The target was a transposase DDE domain-containing protein from Photobacterium.

Target sequence: MKQAASCYQAFFSAEDRFLNPHIVPGFEPDVIVDFIQSGLTLAGCYQSGTQMPNPLLQELFLRRVFFNLLQAINHRGHSRIFRRVCWDYLHCPLLALKKFYGNSEDGRRRFQRLQREIRQVQHSSGF

Starting antibody Fv, numbered sequentially along each chain: VH: QVQLQHSGGGLEQPGGSLRISCAASGFTVRSYKMSWVRQAPGKGLQWVSTIEAGVDVTHYADSVRGRFTVSRDTSKNMVYLQMNSLRVEDTALYYCVKGGYKFGFWGQGTLVTVSS VL: DIQMTQSPATLSVSPGETVTLSCRASQSVIKFLAWYRHKAGQAPMILVSGASSRASGAPARFSGSGYGTEFTLTITSLQSEDFAVYYCLQTLQYPFTFGQGTKVEVK

In silico complex, binder last:
Amino acid sequence: MKQAASCYQAFFSAEDRFLNPHIVPGFEPDVIVDFIQSGLTLAGCYQSGTQMPNPLLQELFLRRVFFNLLQAINHRGHSRIFRRVCWDYLHCPLLALKKFYGNSEDGRRRFQRLQREIRQVQHSSGF
Amino acid sequence: QVQLQHSGGGLEQPGGSLRISCAASGFTVRSYKMSWVRQAPGKGLQWVSTIEAGVDVTHYADSVRGRFTVSRDTSKNMVYLQMNSLRVEDTALYYCVKGGYKFGFWGQGTLVTVSS
Amino acid sequence: DIQMTQSPATLSVSPGETVTLSCRASQSVIKFLAWYRHKAGQAPMILVSGASSRASGAPARFSGSGYGTEFTLTITSLQSEDFAVYYCLQTLQYPFTFGQGTKVEVK
Repeated sequence: MKQAASCYQAFFSAEDRFLNPHIVPGFEPDVIVDFIQSGLTLAGCYQSGTQMPNPLLQELFLRRVFFNLLQAINHRGHSRIFRRVCWDYLHCPLLALKKFYGNSEDGRRRFQRLQREIRQVQHSSGF
Repeated sequence: QVQLQHSGGGLEQPGGSLRISCAASGFTVRSYKMSWVRQAPGKGLQWVSTIEAGVDVTHYADSVRGRFTVSRDTSKNMVYLQMNSLRVEDTALYYCVKGGYKFGFWGQGTLVTVSS
Repeated sequence: DIQMTQSPATLSVSPGETVTLSCRASQSVIKFLAWYRHKAGQAPMILVSGASSRASGAPARFSGSGYGTEFTLTITSLQSEDFAVYYCLQTLQYPFTFGQGTKVEVK
């Protein structure tokens, strides 16, 4: 679908900018927020009730946003300010994943694993 | 210092065309989402279009889709809105907006009037 | 499309008062919500982004809160320049949509 292709283009462009420390000097929350927004938009293309529902792809892109932020928070190659902004926005994909996993016993266990990942990164990064 | 300078507004007839422009200084337009927002007389703010950062992906409000085209010229650090098949309801003050979370910076706007 | 509904439509208050403006989304926008002040004859000014992050250059008397579908902007100790129209904007998904505005006017 042409809409999905545009979502992929926007997401991969935003992800490349997010992962490339040479593009953005200093404190640049737009790079981080654009990455999150484009990733959530792409995952939304696969949400139930859309033209192409696919829960596996929806989960994959939600998790890709979440874990890319976690990796950036724990990556010493990034400035403290960049890592702090990633930390401050981590709840955006986290809460989208909470909604996705729902209230089932399995869903609660999957969400609890994400919370454990956050605690480990918080401890190792000092946030 | 971030600045957004508008140009190209004016009076047109229904069915006519007009291009409005936004010259940016203090930042590189390709590095940010750039948006157009308009306000018709006596009405609230309405998002019109956005061009994505770093890639030529564009988005439009339903009311302008197929008639308006947002673009940028990176060498001149300019954003454009080409408005074709103008209608009376397109009469508005058009703002160029730098996307972003630190400032969300708006130009002063340019008036477009569509009247027979 | 996500509809943004602001309340009240008009608020008549005196300088120095504390006011709270509301914005409701028809479906969750998570924290992709910004607030603007629009004074007649001037460009809109961003006050808050990310639902609760006060924008650089915005006076400290402005604070935002909310998540999901319910958002508020609080203005403490209202100043003369705060008599204006206030808009919320969601930027989670296209089309980006503004609320219809809340006019804050002098009593």

Every structure and every effect on binding described here came from computation rather than experiment.

## Trial 1: VL K31P and L92F

In the starting design, the first parent, VL Lys31 rested against target His91, and the backbone of VL Leu92 hydrogen-bonded to target Gln37. With K31P and L92F, predicted affinity worsened sharply. No reliable complex could be modelled, and the pair was dropped. Proline may have distorted CDR-L1, or phenylalanine may have crowded CDR-L3.

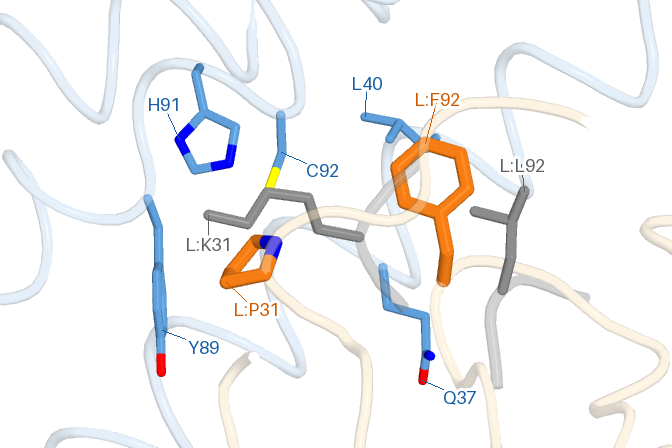
VL K31P and L92F near target Gln37, His91 and Cys92, with old side chains gray, new ones orange and target residues blue. Here and below, any dashes link polar atoms that lie close in one sampled model; the discussion ignores those that don't recur across predictions.

## Trial 2: VH Y32W and VL K31Y

VH Tyr32 lay against target Asp30, and VL Lys31 against target His91. Modelled binding after Y32W and K31Y deteriorated greatly. The placement of the antibody became uncertain, perhaps because one of the larger rings did not fit, and the parent was retained.

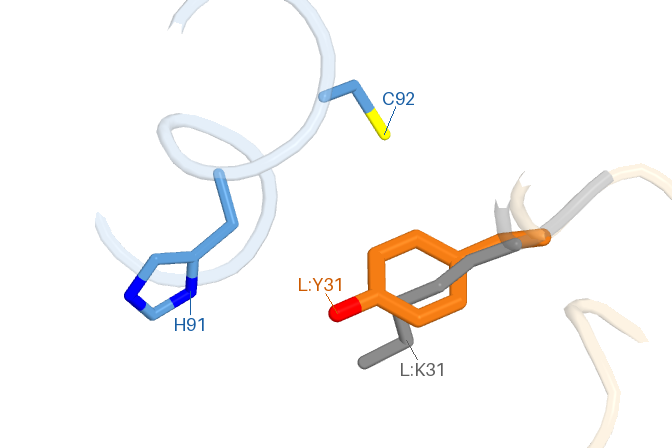
VL K31Y beside target His91 and Cys92.

## Trial 3: VH V57Y and Y101L

VH Val57, in CDR-H2, touched target Ser6 and Gln9. VH Tyr101, in CDR-H3, covered target Pro29, Asp30 and Val33 and hydrogen-bonded to Asp30 through its backbone. Taken together, V57Y and Y101L appeared to disfavor binding strongly in the prediction. No dependable arrangement emerged, and both were discarded. Added bulk at 57 and loss of the ring at 101 were both plausible causes.

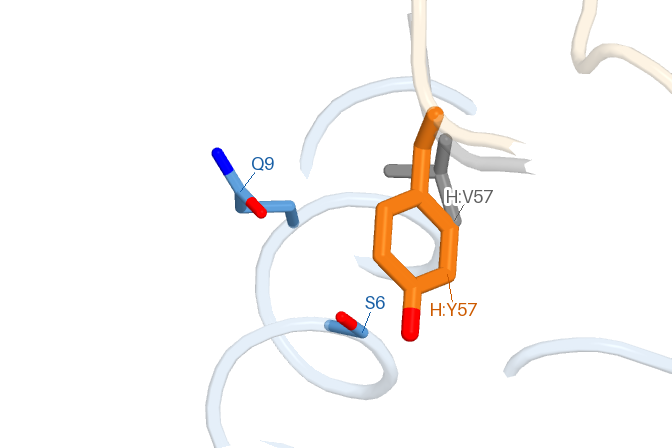
VH V57Y beside target Ser6 and Gln9, with the variant laid onto the parent's pose.

## Trial 4: VH Y101L and VL I30W

Y101L again replaced the tyrosine over target Pro29, Asp30 and Val33, while I30W replaced a VL residue touching target Cys92. Predicted affinity was roughly maintained, and the parent stayed. VH Leu101 made no persistent contact, but VL Trp30 spread across target Cys92, Leu95 and Ala96. This wider nonpolar contact may have offset the loss in VH. Leucine at 101 was therefore not always ruinous.

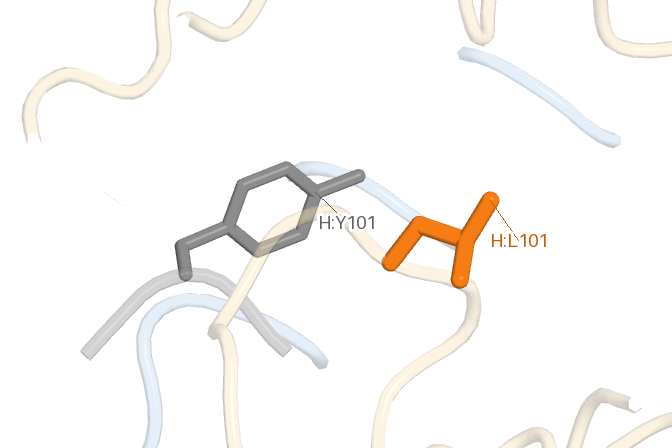
VH Y101L, with the parent laid onto the variant's pose and no target residue close enough to draw.

## Trial 5: VH Y101W and VL Y94K

VH Tyr101 sat on the target's Pro29–Val33 patch, whereas VL Tyr94 only grazed target Gln37. Computed binding after Y101W and Y94K fell steeply. The complex could not be placed with confidence, and neither mutation was kept. Tryptophan may have been too large, or VL Tyr94 may have supported neighboring loops.

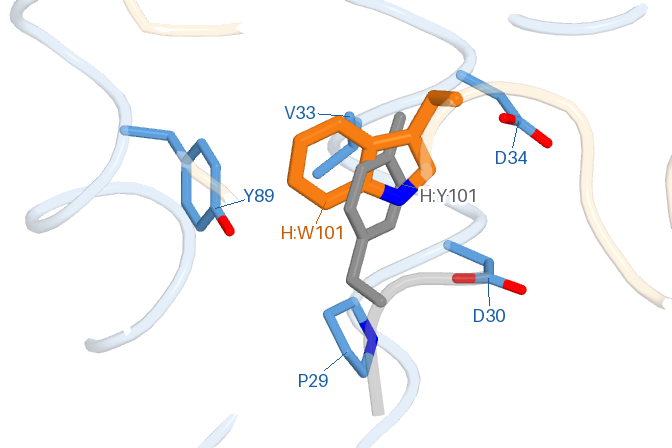
VH Y101W near target Pro29, Asp30, Val33 and Tyr89, with the variant laid onto the parent's pose.

## Trial 6: VH G99E and Y101R

VH Gly99 brushed target Asp30, which VH Tyr101 contacted along with Pro29 and Val33. As a pair, G99E and Y101R were predicted to disfavor binding heavily. They yielded no trustworthy structure and were set aside. Glutamate could have repelled Asp30, and arginine may have suited the nonpolar Pro29 and Val33 poorly.

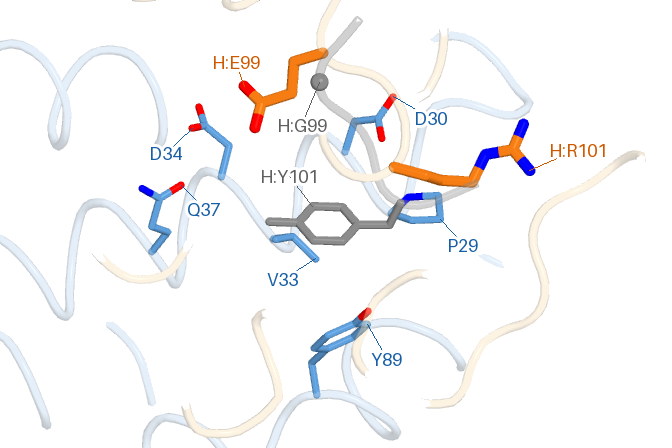
VH G99E and Y101R near target Pro29, Asp30, Val33 and Asp34.

## Trial 7: VH Y32F and VL I30L

VH Tyr32 touched target Asp30, and VL Ile30 touched target Cys92. With Y32F and I30L, predicted affinity improved, and this variant became the parent. VH Phe32 kept Asp30 and added target Phe27. VL Leu30 stayed on Cys92, which VL Lys31 now reached too. Removing the hydroxyl may have let the ring settle against Phe27, although the leucine could also have contributed.

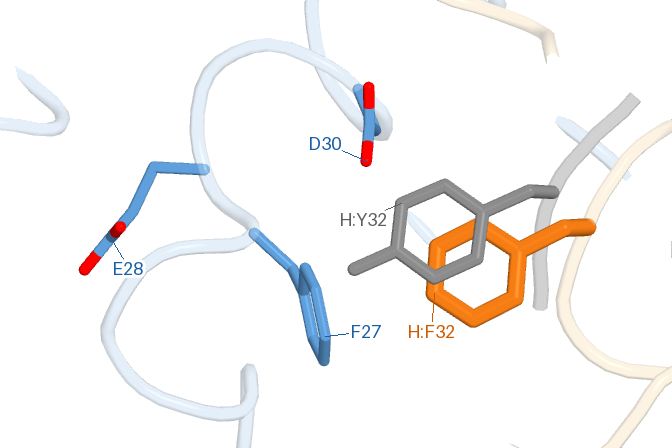
VH Y32F beside target Phe27, Glu28 and Asp30.

## Trial 8: VL K31Q and F32E

VL Lys31 now lay on target Tyr89 and Cys92, and VL Phe32 on target Val33, Ile36 and Gln37. Modelled binding after K31Q and F32E deteriorated severely. No convincing complex formed, so the parent stood. Burying a carboxylate against valine and isoleucine was a likely penalty, though its effect was not separated from the loss of lysine.

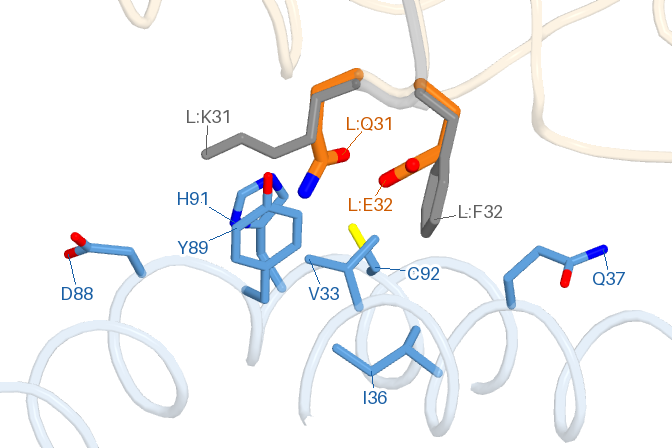
VL K31Q and F32E near target Val33, Ile36, Tyr89 and Cys92, with the variant laid onto the parent's pose.

## Trial 9: VH F32Y and V57T

VH Phe32 contacted target Phe27 and Asp30, and VH Val57 contacted target Ser6 and Gln9. Together, the reversion F32Y and the mutation V57T appeared strongly unfavorable to predicted binding and were not kept. VH Tyr32 moved to target Glu28 and hydrogen-bonded to it, while VH Thr57 kept Ser6 and hydrogen-bonded to Gln9. Polar groups must shed water to pair, so these bonds may not have repaid the lost nonpolar packing.

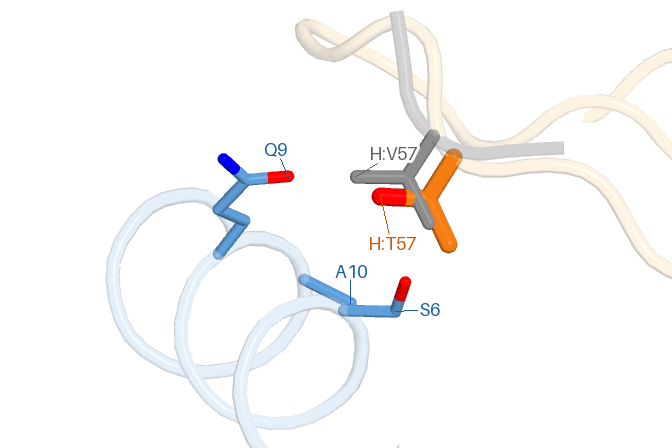
VH V57T beside target Ser6, Gln9 and Ala10.

## Trial 10: VH K33H and VL F96S

VH Lys33 lay against target Asp34 and hydrogen-bonded to Gln37, which VL Phe96 only skimmed. With K33H and F96S, computed affinity dropped sharply. The binding arrangement was unresolved, and the parent remained. Histidine probably lacked lysine's reach and charge beside Asp34, while serine may have left a cavity between VH and VL.

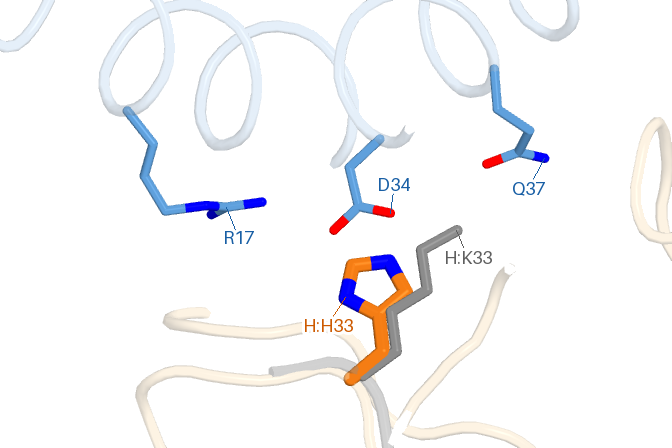
VH K33H near target Arg17, Asp34 and Gln37, with the variant laid onto the parent's pose.

## Trial 11: VH E52G and Y101A

VH Glu52 touched target Ala10, and VH Tyr101 still covered target Pro29, Asp30 and Val33. Predicted binding after E52G and Y101A weakened greatly. No reliable placement was found, and the pair was abandoned. Both mutations stripped away side chains, presumably leaving too little surface to meet the target.

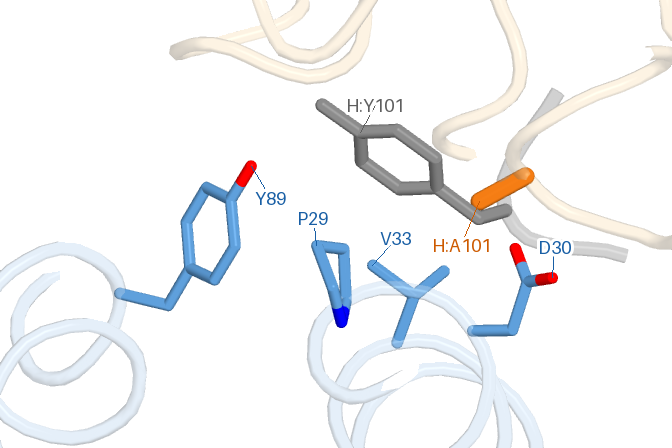
VH Y101A near target Pro29, Asp30, Val33 and Tyr89.

## Trial 12: VH V57L and Y101D

VH Val57 rested on target Ser6 and Gln9, and VH Tyr101 on target Pro29, Asp30 and Val33. In combination, V57L and Y101D were computed to disfavor binding strongly. The model of the complex was uncertain, and the parent was unchanged. Aspartate near Asp30 may have been repelled, although the longer leucine could also have interfered.

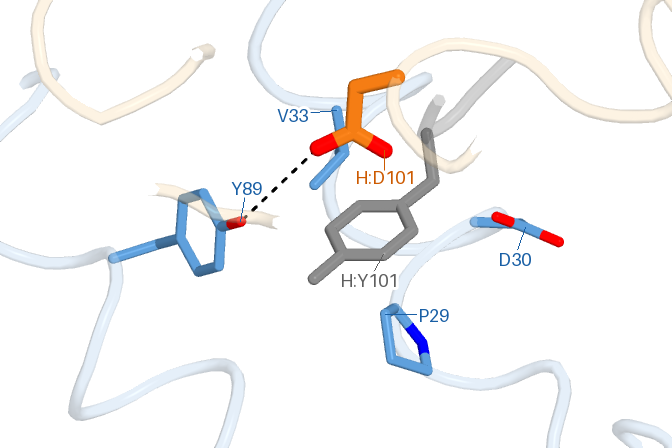
VH Y101D near target Pro29, Asp30, Val33 and Tyr89.

## Trial 13: VH G99P

VH Gly99 had no consistent target contact in this parent. With G99P alone, predicted affinity improved, and the mutation was carried forward. VH Pro99 only grazed target Asp30, but VH Phe27 gained contact with target Phe27, and VH Phe32 with target Val24. The benefit therefore seemed indirect: proline may have stiffened CDR-H3 in a shape that seated neighboring rings better.

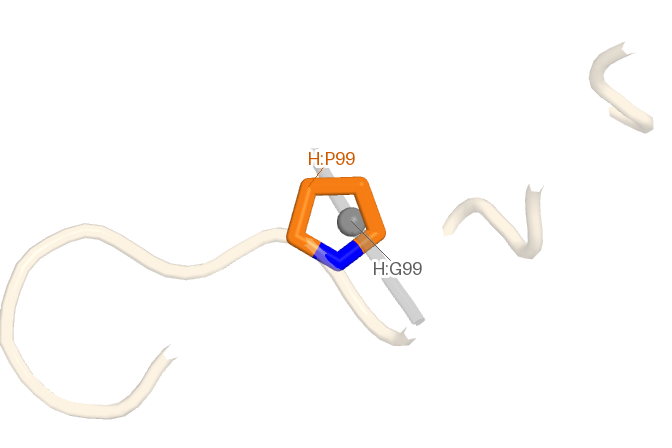
VH G99P, with no target residue close enough to draw.

## Trial 14: VH G104S and VL T91M

VH Gly104 made no lasting target contact, and VL Thr91 lightly touched target Gln37. Modelled binding after G104S and T91M improved, making this variant the parent. VH Ser104 remained clear of the target, and VL Met91 still only grazed Gln37. Elsewhere, VH Phe105 replaced VH Phe27 against target Phe27. The mutated residues' own contacts did not explain the gain, which may have reflected a shift in the loops.

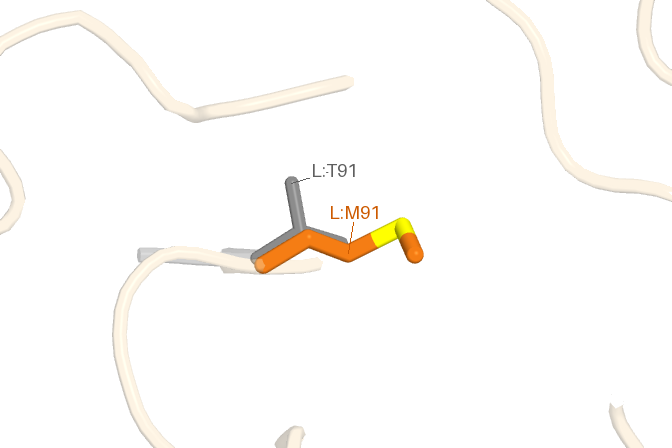
VL T91M, with no target residue close enough to draw.

## Trial 15: VH A53S and Y101D

The backbone of VH Ala53 hydrogen-bonded to target Ser13 and Arg17. VH Tyr101 packed against target Pro29, Val33 and Tyr89, with a backbone bond to Asp30. Jointly, A53S and Y101D appeared highly unfavorable to predicted binding and were discarded. VH Ser53 kept the backbone bonds and added hydrogen bonds to target Arg17 and Asp34. VH Asp101 retained Pro29 and the Asp30 bond and hydrogen-bonded to Tyr89, but lost its packing on Val33 and Tyr89. As in trial 9, extra hydrogen bonds apparently failed to compensate for lost nonpolar contact.

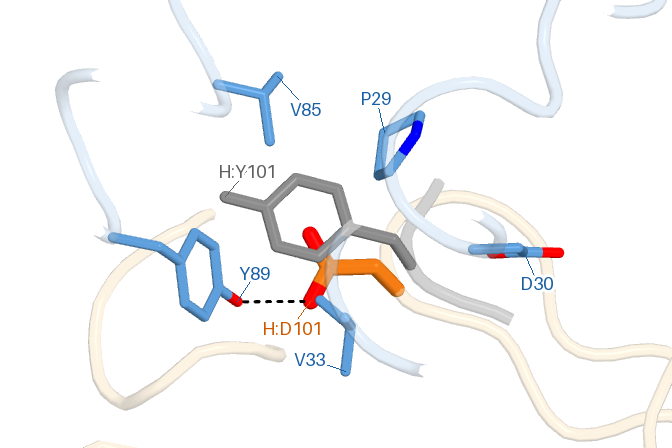
VH Y101D near target Pro29, Asp30, Val33, Val85 and Tyr89.

## What the predictions favor

The best design came from trial 14. It carried VH Y32F, G99P and G104S with VL I30L and T91M, and its predicted binding was far better than that of the starting design.

Final sequence: VH: QVQLQHSGGGLEQPGGSLRISCAASGFTVRSFKMSWVRQAPGKGLQWVSTIEAGVDVTHYADSVRGRFTVSRDTSKNMVYLQMNSLRVEDTALYYCVKPGYKFSFWGQGTLVTVSS VL: DIQMTQSPATLSVSPGETVTLSCRASQSVLKFLAWYRHKAGQAPMILVSGASSRASGAPARFSGSGYGTEFTLTITSLQSEDFAVYYCLQMLQYPFTFGQGTKVEVK

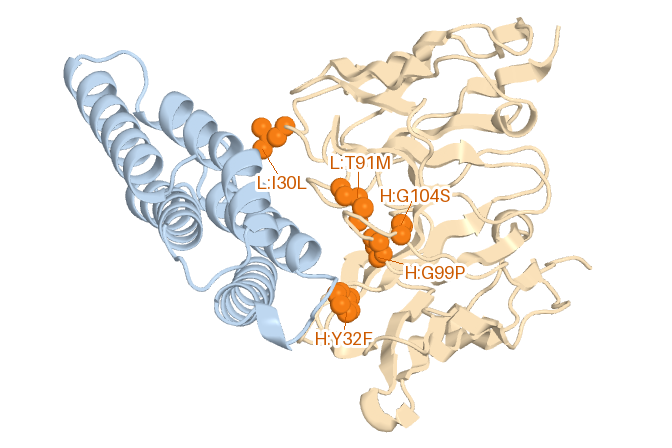
The final complex, with the target pale blue, the binder pale orange and side chains that differ from the start as orange spheres.

The predictions favored aromatic cover of the target's nonpolar surfaces. VH Phe32 and Phe105 met target Phe27, VH Tyr101 covered target Pro29, Val33 and Tyr89, and VL Phe32 covered target Val33, Ile36, Gln37 and Tyr89. VL Leu30 and Tyr67 extended the interface to target Cys92 and Leu95, while small VH Val55 and Val57 lay along target Ser6, Gln9 and Ser13.

Lysines appeared to suit the acidic sites. VH Lys98 formed a salt bridge with target Asp30, VH Lys33 engaged target Asp34 and Gln37, and VL Lys31 bonded to the backbone of target Asp88. Backbone hydrogen bonds from VH Ala53 and VL Leu92 added polar anchors. Proline at VH 99, the only mutation tested alone, helped with almost no direct contact.

The models argued against putting charges on the nonpolar patches or trading packing for hydrogen bonds. No variant that replaced VH Tyr101, VH Val57 or VL Lys31 surpassed its parent, but each carried a second mutation, so those individual preferences remained inferences.